# Working out a minibinder interface with a DUF1515 protein

The target is a DUF1515 family protein from Nitratireductor. Its site is a long helical surface, largely hydrophobic, with scattered polar and charged side chains.

Target sequence: MSEASVERTLGQILGELKGIDDRLMRADDSRAVVHRRLDEMSERLSHVEGEVEATKRTVDQIQPVADDMVKLRTQAVGAGTVGRWLIRFGIGVVTLASWIVAGYTWLTGRPPP

Starting binder, 72 residues in two helices: SNALKKLKKLIIKLRSLVNKLFKSLYDFVDNNVSSKKKRKIAIKVIKEPHKYFVDEIDEGLDIVDDLMAAEA

Predicted complex (target, then binder):
């Protein structure tokens, strides 16, 4: 193997190593971007969870008002109708929370924190 | 009655919270889902429960309005 042939082979190897190193750096940069976006998504999800919680608390505030209607001997049919609506709405809120968790997992491939 | 008025105020508050929640869900999809195909699917999927809650809130307001009218 001549010196020129060895130098050419070494040059090819160094070029390939540089190419591999550049790919590794791009993969590492992409991973960092993914982590930052996942952190941003986690914060936005926390905001949505806060809004779901606020909605749930407001639903919980309605229950005592319906109970007060019964105690004041308001029409029993009216109190029952509000109660049925409230239960249906509350189930809907719980179902929506489950949907949000499933949607987050589907979009990111990770469960919420 | 004061109970019915309080109930109506709370249901109106629920309407505001539901609208805010769904706006946040749409914004989440628009800002955090890079695939146009996945964004379109996610928005379509979110619209169904959005309509469900709007309809449920409208029903709740109708129930309260009917009860207030019967009280008058």
């Amino acid at each position: 193997m001549s010196e020129a042939s060895v130098e050419r082979t070494l040059g090819q190897i160094l070029g390939e190593l540089k190419g591999i190193d550049d790919r590794l750096m791009r993969a590492d940069d992409s991973r960092a971007v993914v982590h930052r976006r996942l952190d941003e998504m986690s914060e936005r999800l926390s905001h949505v969870e806060g809004e779901v919680e606020a909605t749930k608390r407001t639903v919980d505030q309605i229950q005592p008002v319906a109970d007060d209607m019964v105690k004041l001997r308001t029409q029993a049919v009216g109190a029952g109708t509000v109660g049925r609506w409230l239960i249906r709405f509350g189930i809907g809120v719980v179902t929506l929370a489950s949907w949000i968790v499933a949607g987050y997992t589907w979009l990111t491939g990770r469960p919420p924190p | 009655s004061n109970a019915l008025k309080k109930l109506k105020k709370l249901i109106i508050k629920l309407r505001s919270l539901v609208n805010k929640l769904f706006k946040s869900l749409y914004d989440f999809v628009d800002n955090n889902v890079s695939s146009k195909k996945k964004r379109k699917i996610a928005i379509k999927v979110i619209k169904e429960p959005h309509k469900y809650f709007v309809d449920e809130i409208d029903e709740g307001l109708d129930i309260v309005d009917d009860l207030m009218a019967a009280e008058a």

Every structure and binding outcome here is computed, not measured. Mutated residues always belong to the binder, and their contact partners to the target. The parent sequence is the best design so far.

## Round 1

Problem: L17 touches target A54, N31 touches R44, and I46 has no steady partner. Is L17N/N31D/I46L predicted to bind less well than the parent sequence?

Solution: Yes, less well. No reliable complex emerges, so contacts cannot assign blame.

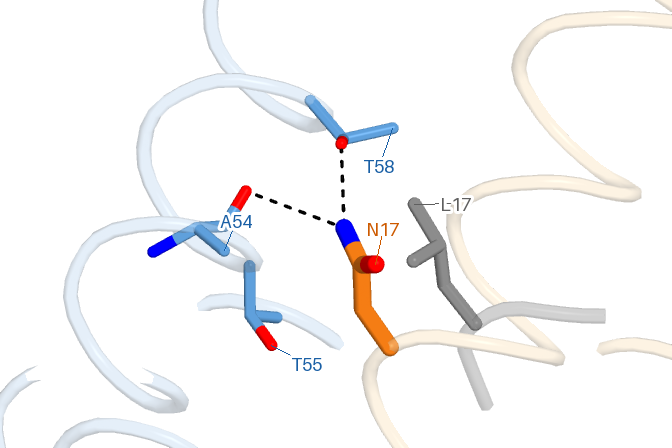
L17N, old side chain gray and new orange, with target A54, T55 and T58 in blue. These views use one predicted model apiece and draw its polar contacts as dashes; the text follows the consensus of the predictions, so the two can differ.

## Round 2

Problem: L67 rests against target G78. True or false: with L67I, predicted binding falls below the parent's.

Solution: True, and the binder's placement becomes uncertain. Isoleucine branches nearer the backbone and may fit poorly over glycine's shallow surface.

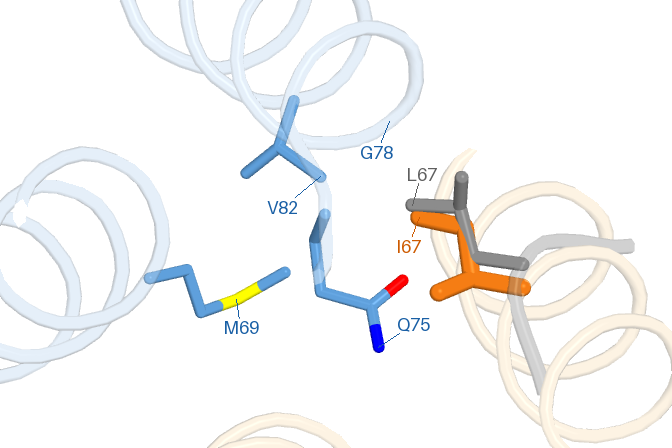
L67I with target M69, Q75, G78 and V82.

## Round 3

Problem: L21 meets target E51 and V52; F53 covers F89, G92, V93 and L96; E59 touches W85 and salt-bridges R88. What is the predicted effect of L21F/F53L/E59T on binding?

Solution: Strongly negative. Without a dependable pose, the loss cannot be traced to one mutation.

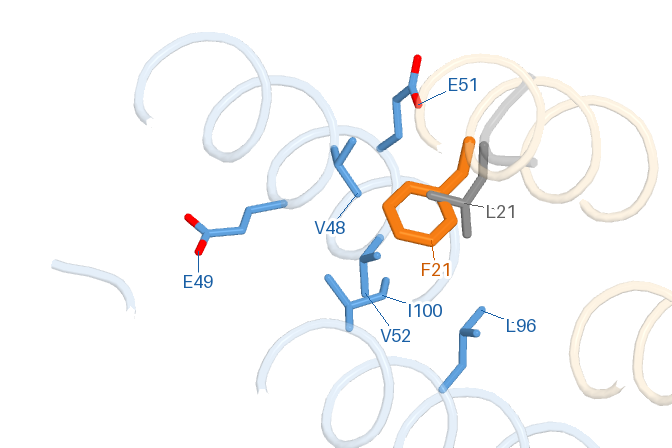
L21F, overlaid on the parent's pose, with target V48, E49, E51, V52, L96 and I100.

## Round 4

Problem: F53 and I57 share target F89, while I63 meets T81 and W85. Does F53Q/I57V/I63L leave predicted binding intact?

Solution: No, it impairs it, leaving no convincing pose. Polar glutamine on a hydrophobic patch is a plausible contributor.

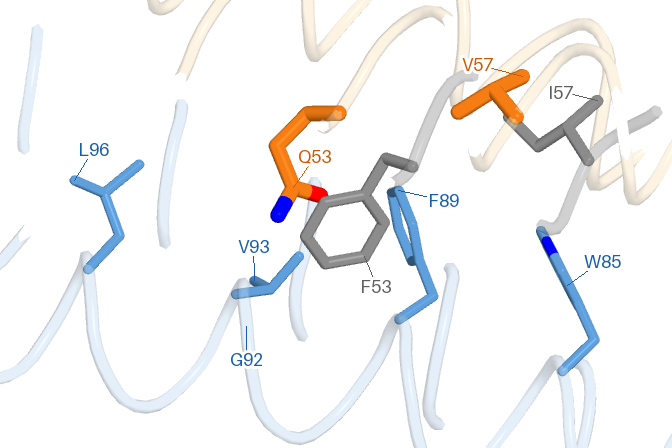
F53Q/I57V with target W85, F89, G92, V93 and L96.

## Round 5

Problem: K13 leans on target T58. Is K13H expected to bind less well than the parent sequence?

Solution: No, about as well, and the parent stays. H13 keeps the T58 contact, though binder L14 loses I62. This contact apparently does not require lysine.

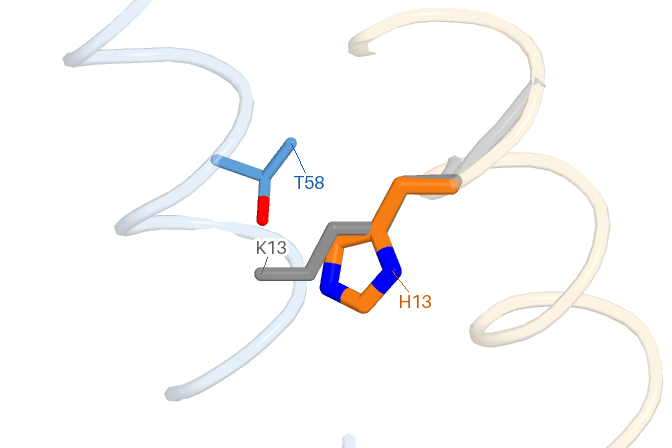
K13H with target T58.

## Round 6

Problem: L7 contacts target I62 and V82, I11 contacts W85, and L25 contacts V48 and I100. True or false: L7Y/I11V/L25N weakens modelled binding.

Solution: True, greatly, and no trustworthy complex forms. Added bulk, shorter reach or new polarity could each disturb these hydrophobic contacts.

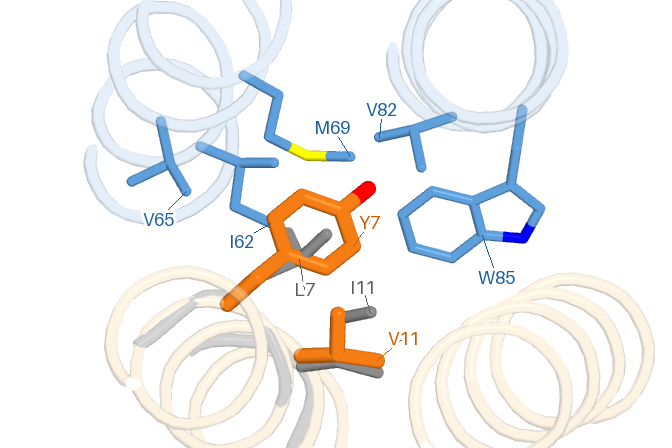
L7Y/I11V, overlaid on the parent's pose, with target I62, V65, M69, V82 and W85.

## Round 7

Problem: N31 touches target R44, I57 touches F89, and E59 engages W85 and R88. What is the predicted effect of N31W/I57K/E59Y on binding?

Solution: Negative. The new contacts are unresolved, but introducing charge beside F89 and removing a salt bridge may both contribute.

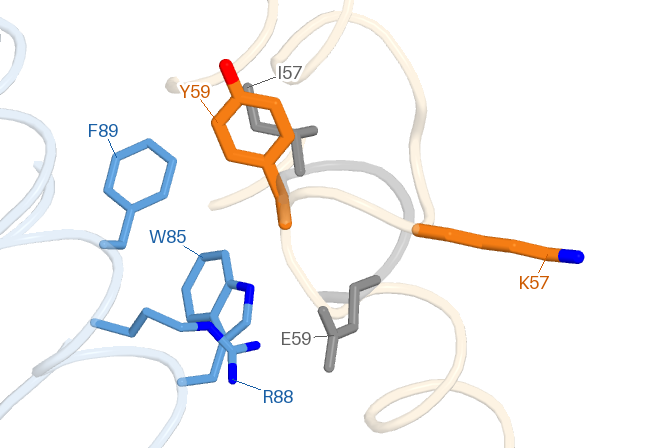
I57K/E59Y, overlaid on the parent's pose, with target W85, R88 and F89.

## Round 8

Problem: F53 spans target F89, G92, V93 and L96. Does F53L alone leave computed binding intact?

Solution: No, it weakens it, and the pose is unreliable. Leucine is still hydrophobic, suggesting that the ring's size or shape matters.

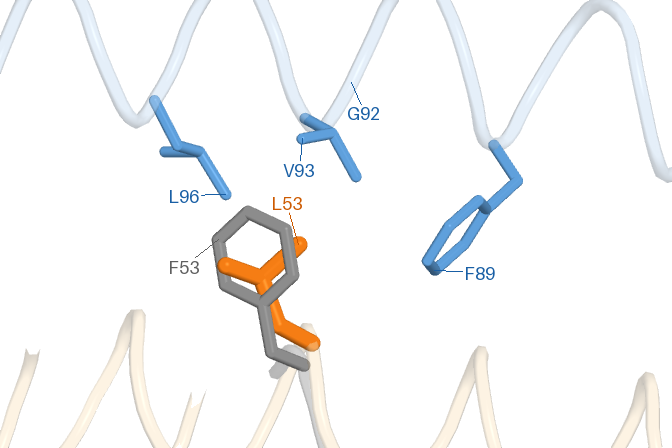
F53L with target F89, G92, V93 and L96.

## Round 9

Problem: P49, in the second helix, touches target W99. Is P49F predicted to bind less well than the parent sequence?

Solution: No, better, and it becomes the parent. F49 keeps W99 and adds T95 and L96, although binder L14 loses I62. The ring probably covers surface that proline cannot reach.

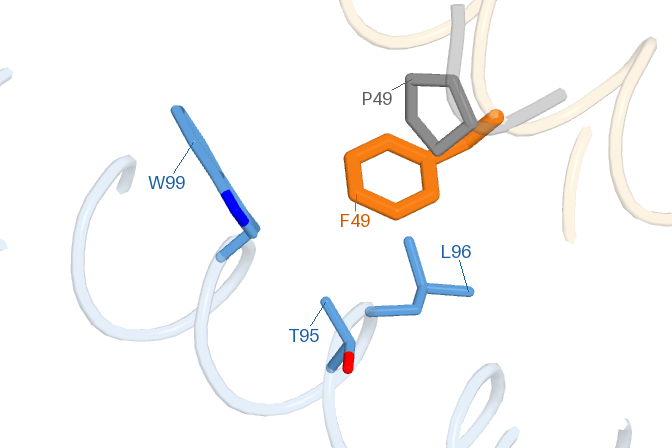
P49F with target T95, L96 and W99.

## Round 10

Problem: A3 grazes target V65 and M69, L17 meets A54, and N31 meets R44. True or false: A3P/L17N/N31K lowers predicted binding.

Solution: False; it improves, and all three carry forward. P3 reaches target L72, while N17 touches T55 and hydrogen-bonds to T58 and the A54 backbone. K31 lies against R44 despite their like charges. Binder S1 and E71 gain hydrogen bonds to Q75, and S24 loses its bond to E51. The added contacts may explain the gain, but L17N also appears in round 1's loss and cannot take sole credit.

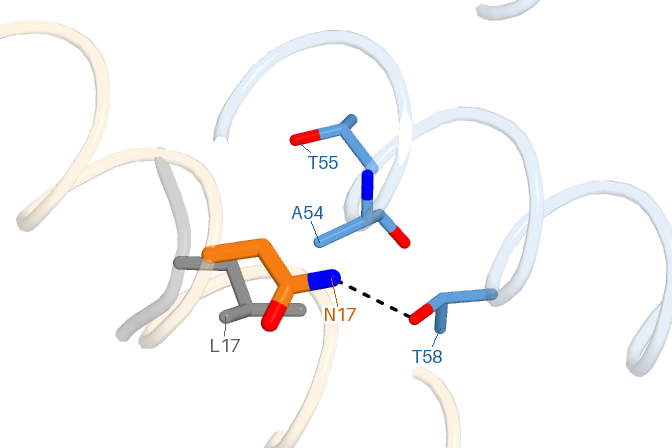
L17N with target A54, T55 and T58.

## Round 11

Problem: E59 touches target W85 and salt-bridges R88. What is the effect of E59Q on modelled binding?

Solution: Neutral, so E59 stays. Q59 hydrogen-bonds to R88, which may offset the lost contacts.

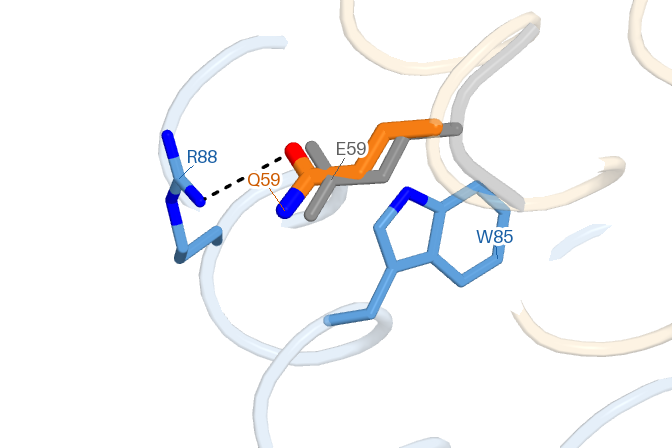
E59Q with target W85 and R88.

## Round 12

Problem: N32 ends the first helix against target M41. Does N32D leave predicted binding intact?

Solution: Yes, and improves it, so D32 joins the parent sequence. It retains M41 and adds packing and a salt bridge with R44. Binder L21 gains L96, while S1 and E71 release Q75. Complementary charge with little change in size is the likely advantage.

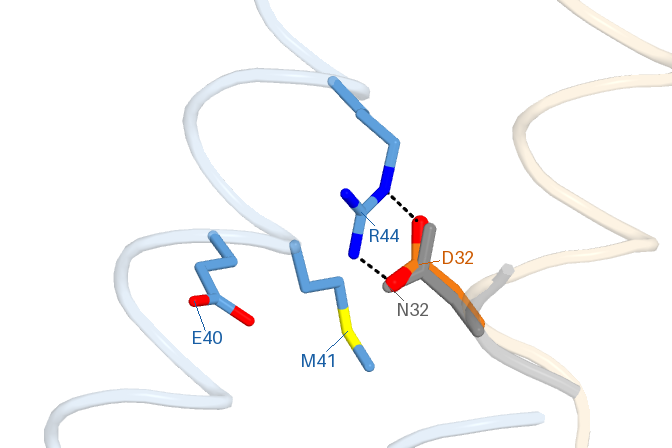
N32D with target E40, M41 and R44.

## Round 13

Problem: F28 contacts target M41, R44, L45 and Y104; K31 touches R44; E56 and E59 both salt-bridge R88. Is F28Y/K31M/E56L/E59L expected to bind less well than the parent sequence?

Solution: Yes, far less well. Y28 loses target Y104, and the leucines keep nonpolar contacts but cannot pair with R88's charge. M31 spreads onto R37, E40 and M41, while binder D32 loses R44. The missing salt bridges may outweigh the new contacts, though no mutation is isolated.

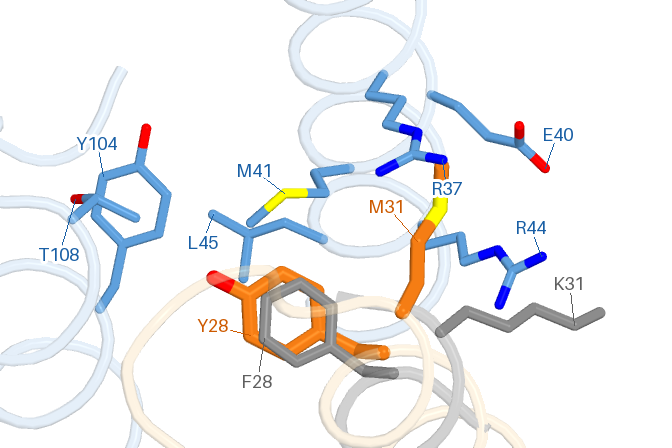
F28Y/K31M with target R37, E40, M41, R44, L45, Y104 and T108.

## Round 14

Problem: I41 touches target W106, F53 covers the patch around G92, and L67 meets G78. What is the computed effect of I41L/F53M/L67V on binding?

Solution: Strongly negative. L41 loses W106, M53 keeps only F89 and V93, and V67 merely brushes the target. Thinner packing at these positions is the likely cause.

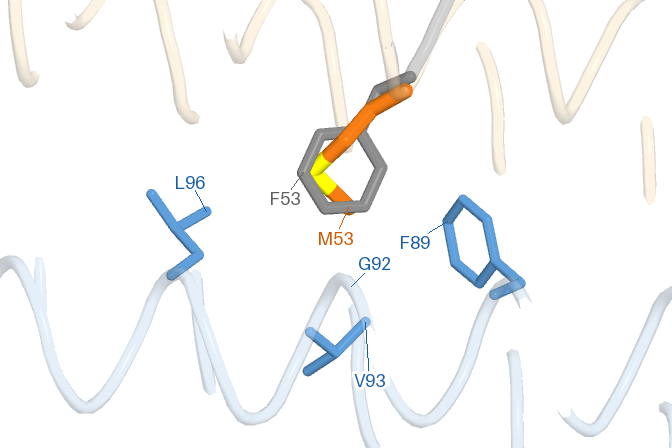
F53M with target F89, G92, V93 and L96.

## Round 15

Problem: F53 still contacts target F89, G92, V93 and L96. True or false: F53V reduces predicted binding.

Solution: True, by a wide margin. V53 reaches only F89. Binder L25 also loses L96, E56 loses F89, and Y52 loses its hydrogen bond to the R88 backbone. The ring seems to support neighbouring contacts as well as its own.

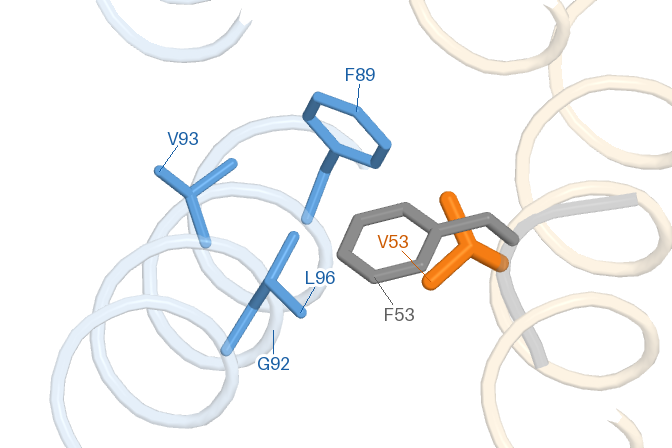
F53V with target F89, G92, V93 and L96.

## Round 16

Problem: K20 skims target E51, K31 touches R44, D32 salt-bridges R44, and D62 has no lasting partner. Does K20R/K31D/D32E/D62E leave modelled binding intact?

Solution: No, it impairs it, even though R20 salt-bridges E51 and both D31 and E32 pair with R44. E32 also approaches target E40, so repulsion may contribute, but the contacts do not fully explain the loss.

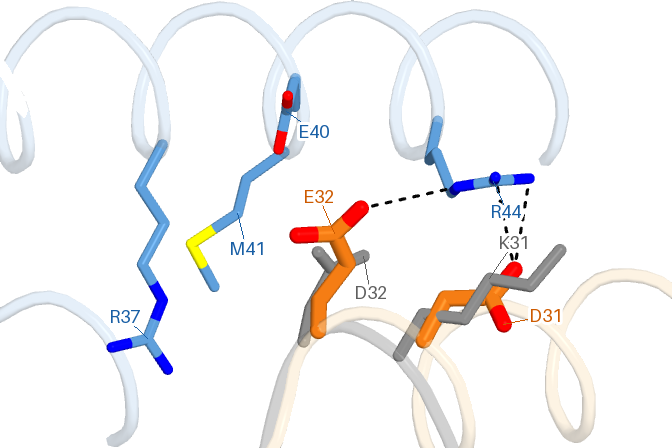
K31D/D32E with target R37, E40, M41 and R44.

## Round 17

Problem: S16 has no steady partner, K20 grazes target E51, E56 salt-bridges R88, and I57 touches F89. Is S16K/K20R/E56R/I57V predicted to bind less well than the parent sequence?

Solution: No, better, and all four are kept. R20 salt-bridges E51, V57 retains F89, and K16 remains unengaged. R56 keeps F89 and the backbone hydrogen bond with W85, and lies against R88 despite their like charges. Binder L14 gains W85 as E59 loses it. The new salt bridge may help, but it also forms in round 16, so credit stays with the combination.

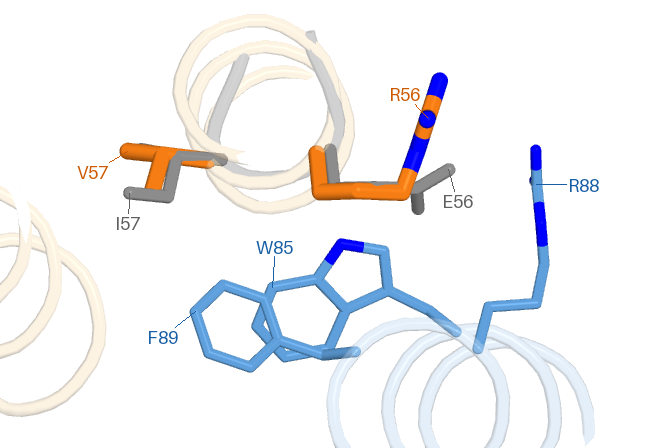
E56R/I57V with target W85, R88 and F89.

## What the target wants

The round 17 design is the best overall, with far better predicted binding than the start. It carries A3P/S16K/L17N/K20R/N31K/N32D/P49F/E56R/I57V.

Final sequence: SNPLKKLKKLIIKLRKNVNRLFKSLYDFVDKDVSSKKKRKIAIKVIKEFHKYFVDRVDEGLDIVDDLMAAEA

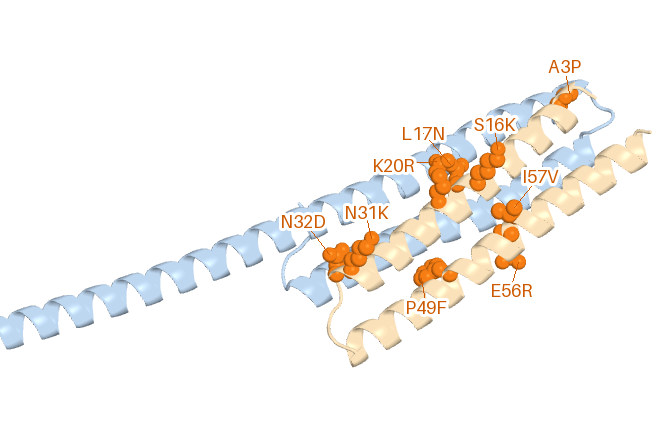
The final complex, target pale blue and binder pale orange, with side chains that differ from the start as orange spheres.

The predictions favor phenylalanines at binder positions 49 and 53, covering the target helix from F89 to W99. Single mutations support both choices, as they do leucine over isoleucine at 67. The best models also keep a hydrophobic stripe of binder L7, I11, L14, L21, L25 and F28.

Among polar contacts, aspartate at 32, facing target R44, has the clearest support. Binder N17 near target T58 and R20 near E51 are favored within combinations. Position 59 accepts glutamate or glutamine opposite R88.

The predictions argue against replacing the ring at 53 with a smaller or polar side chain. Less directly, they disfavor disrupting the hydrophobic stripe or removing both acidic partners of target R88. Extra salt bridges alone do not ensure better predicted binding.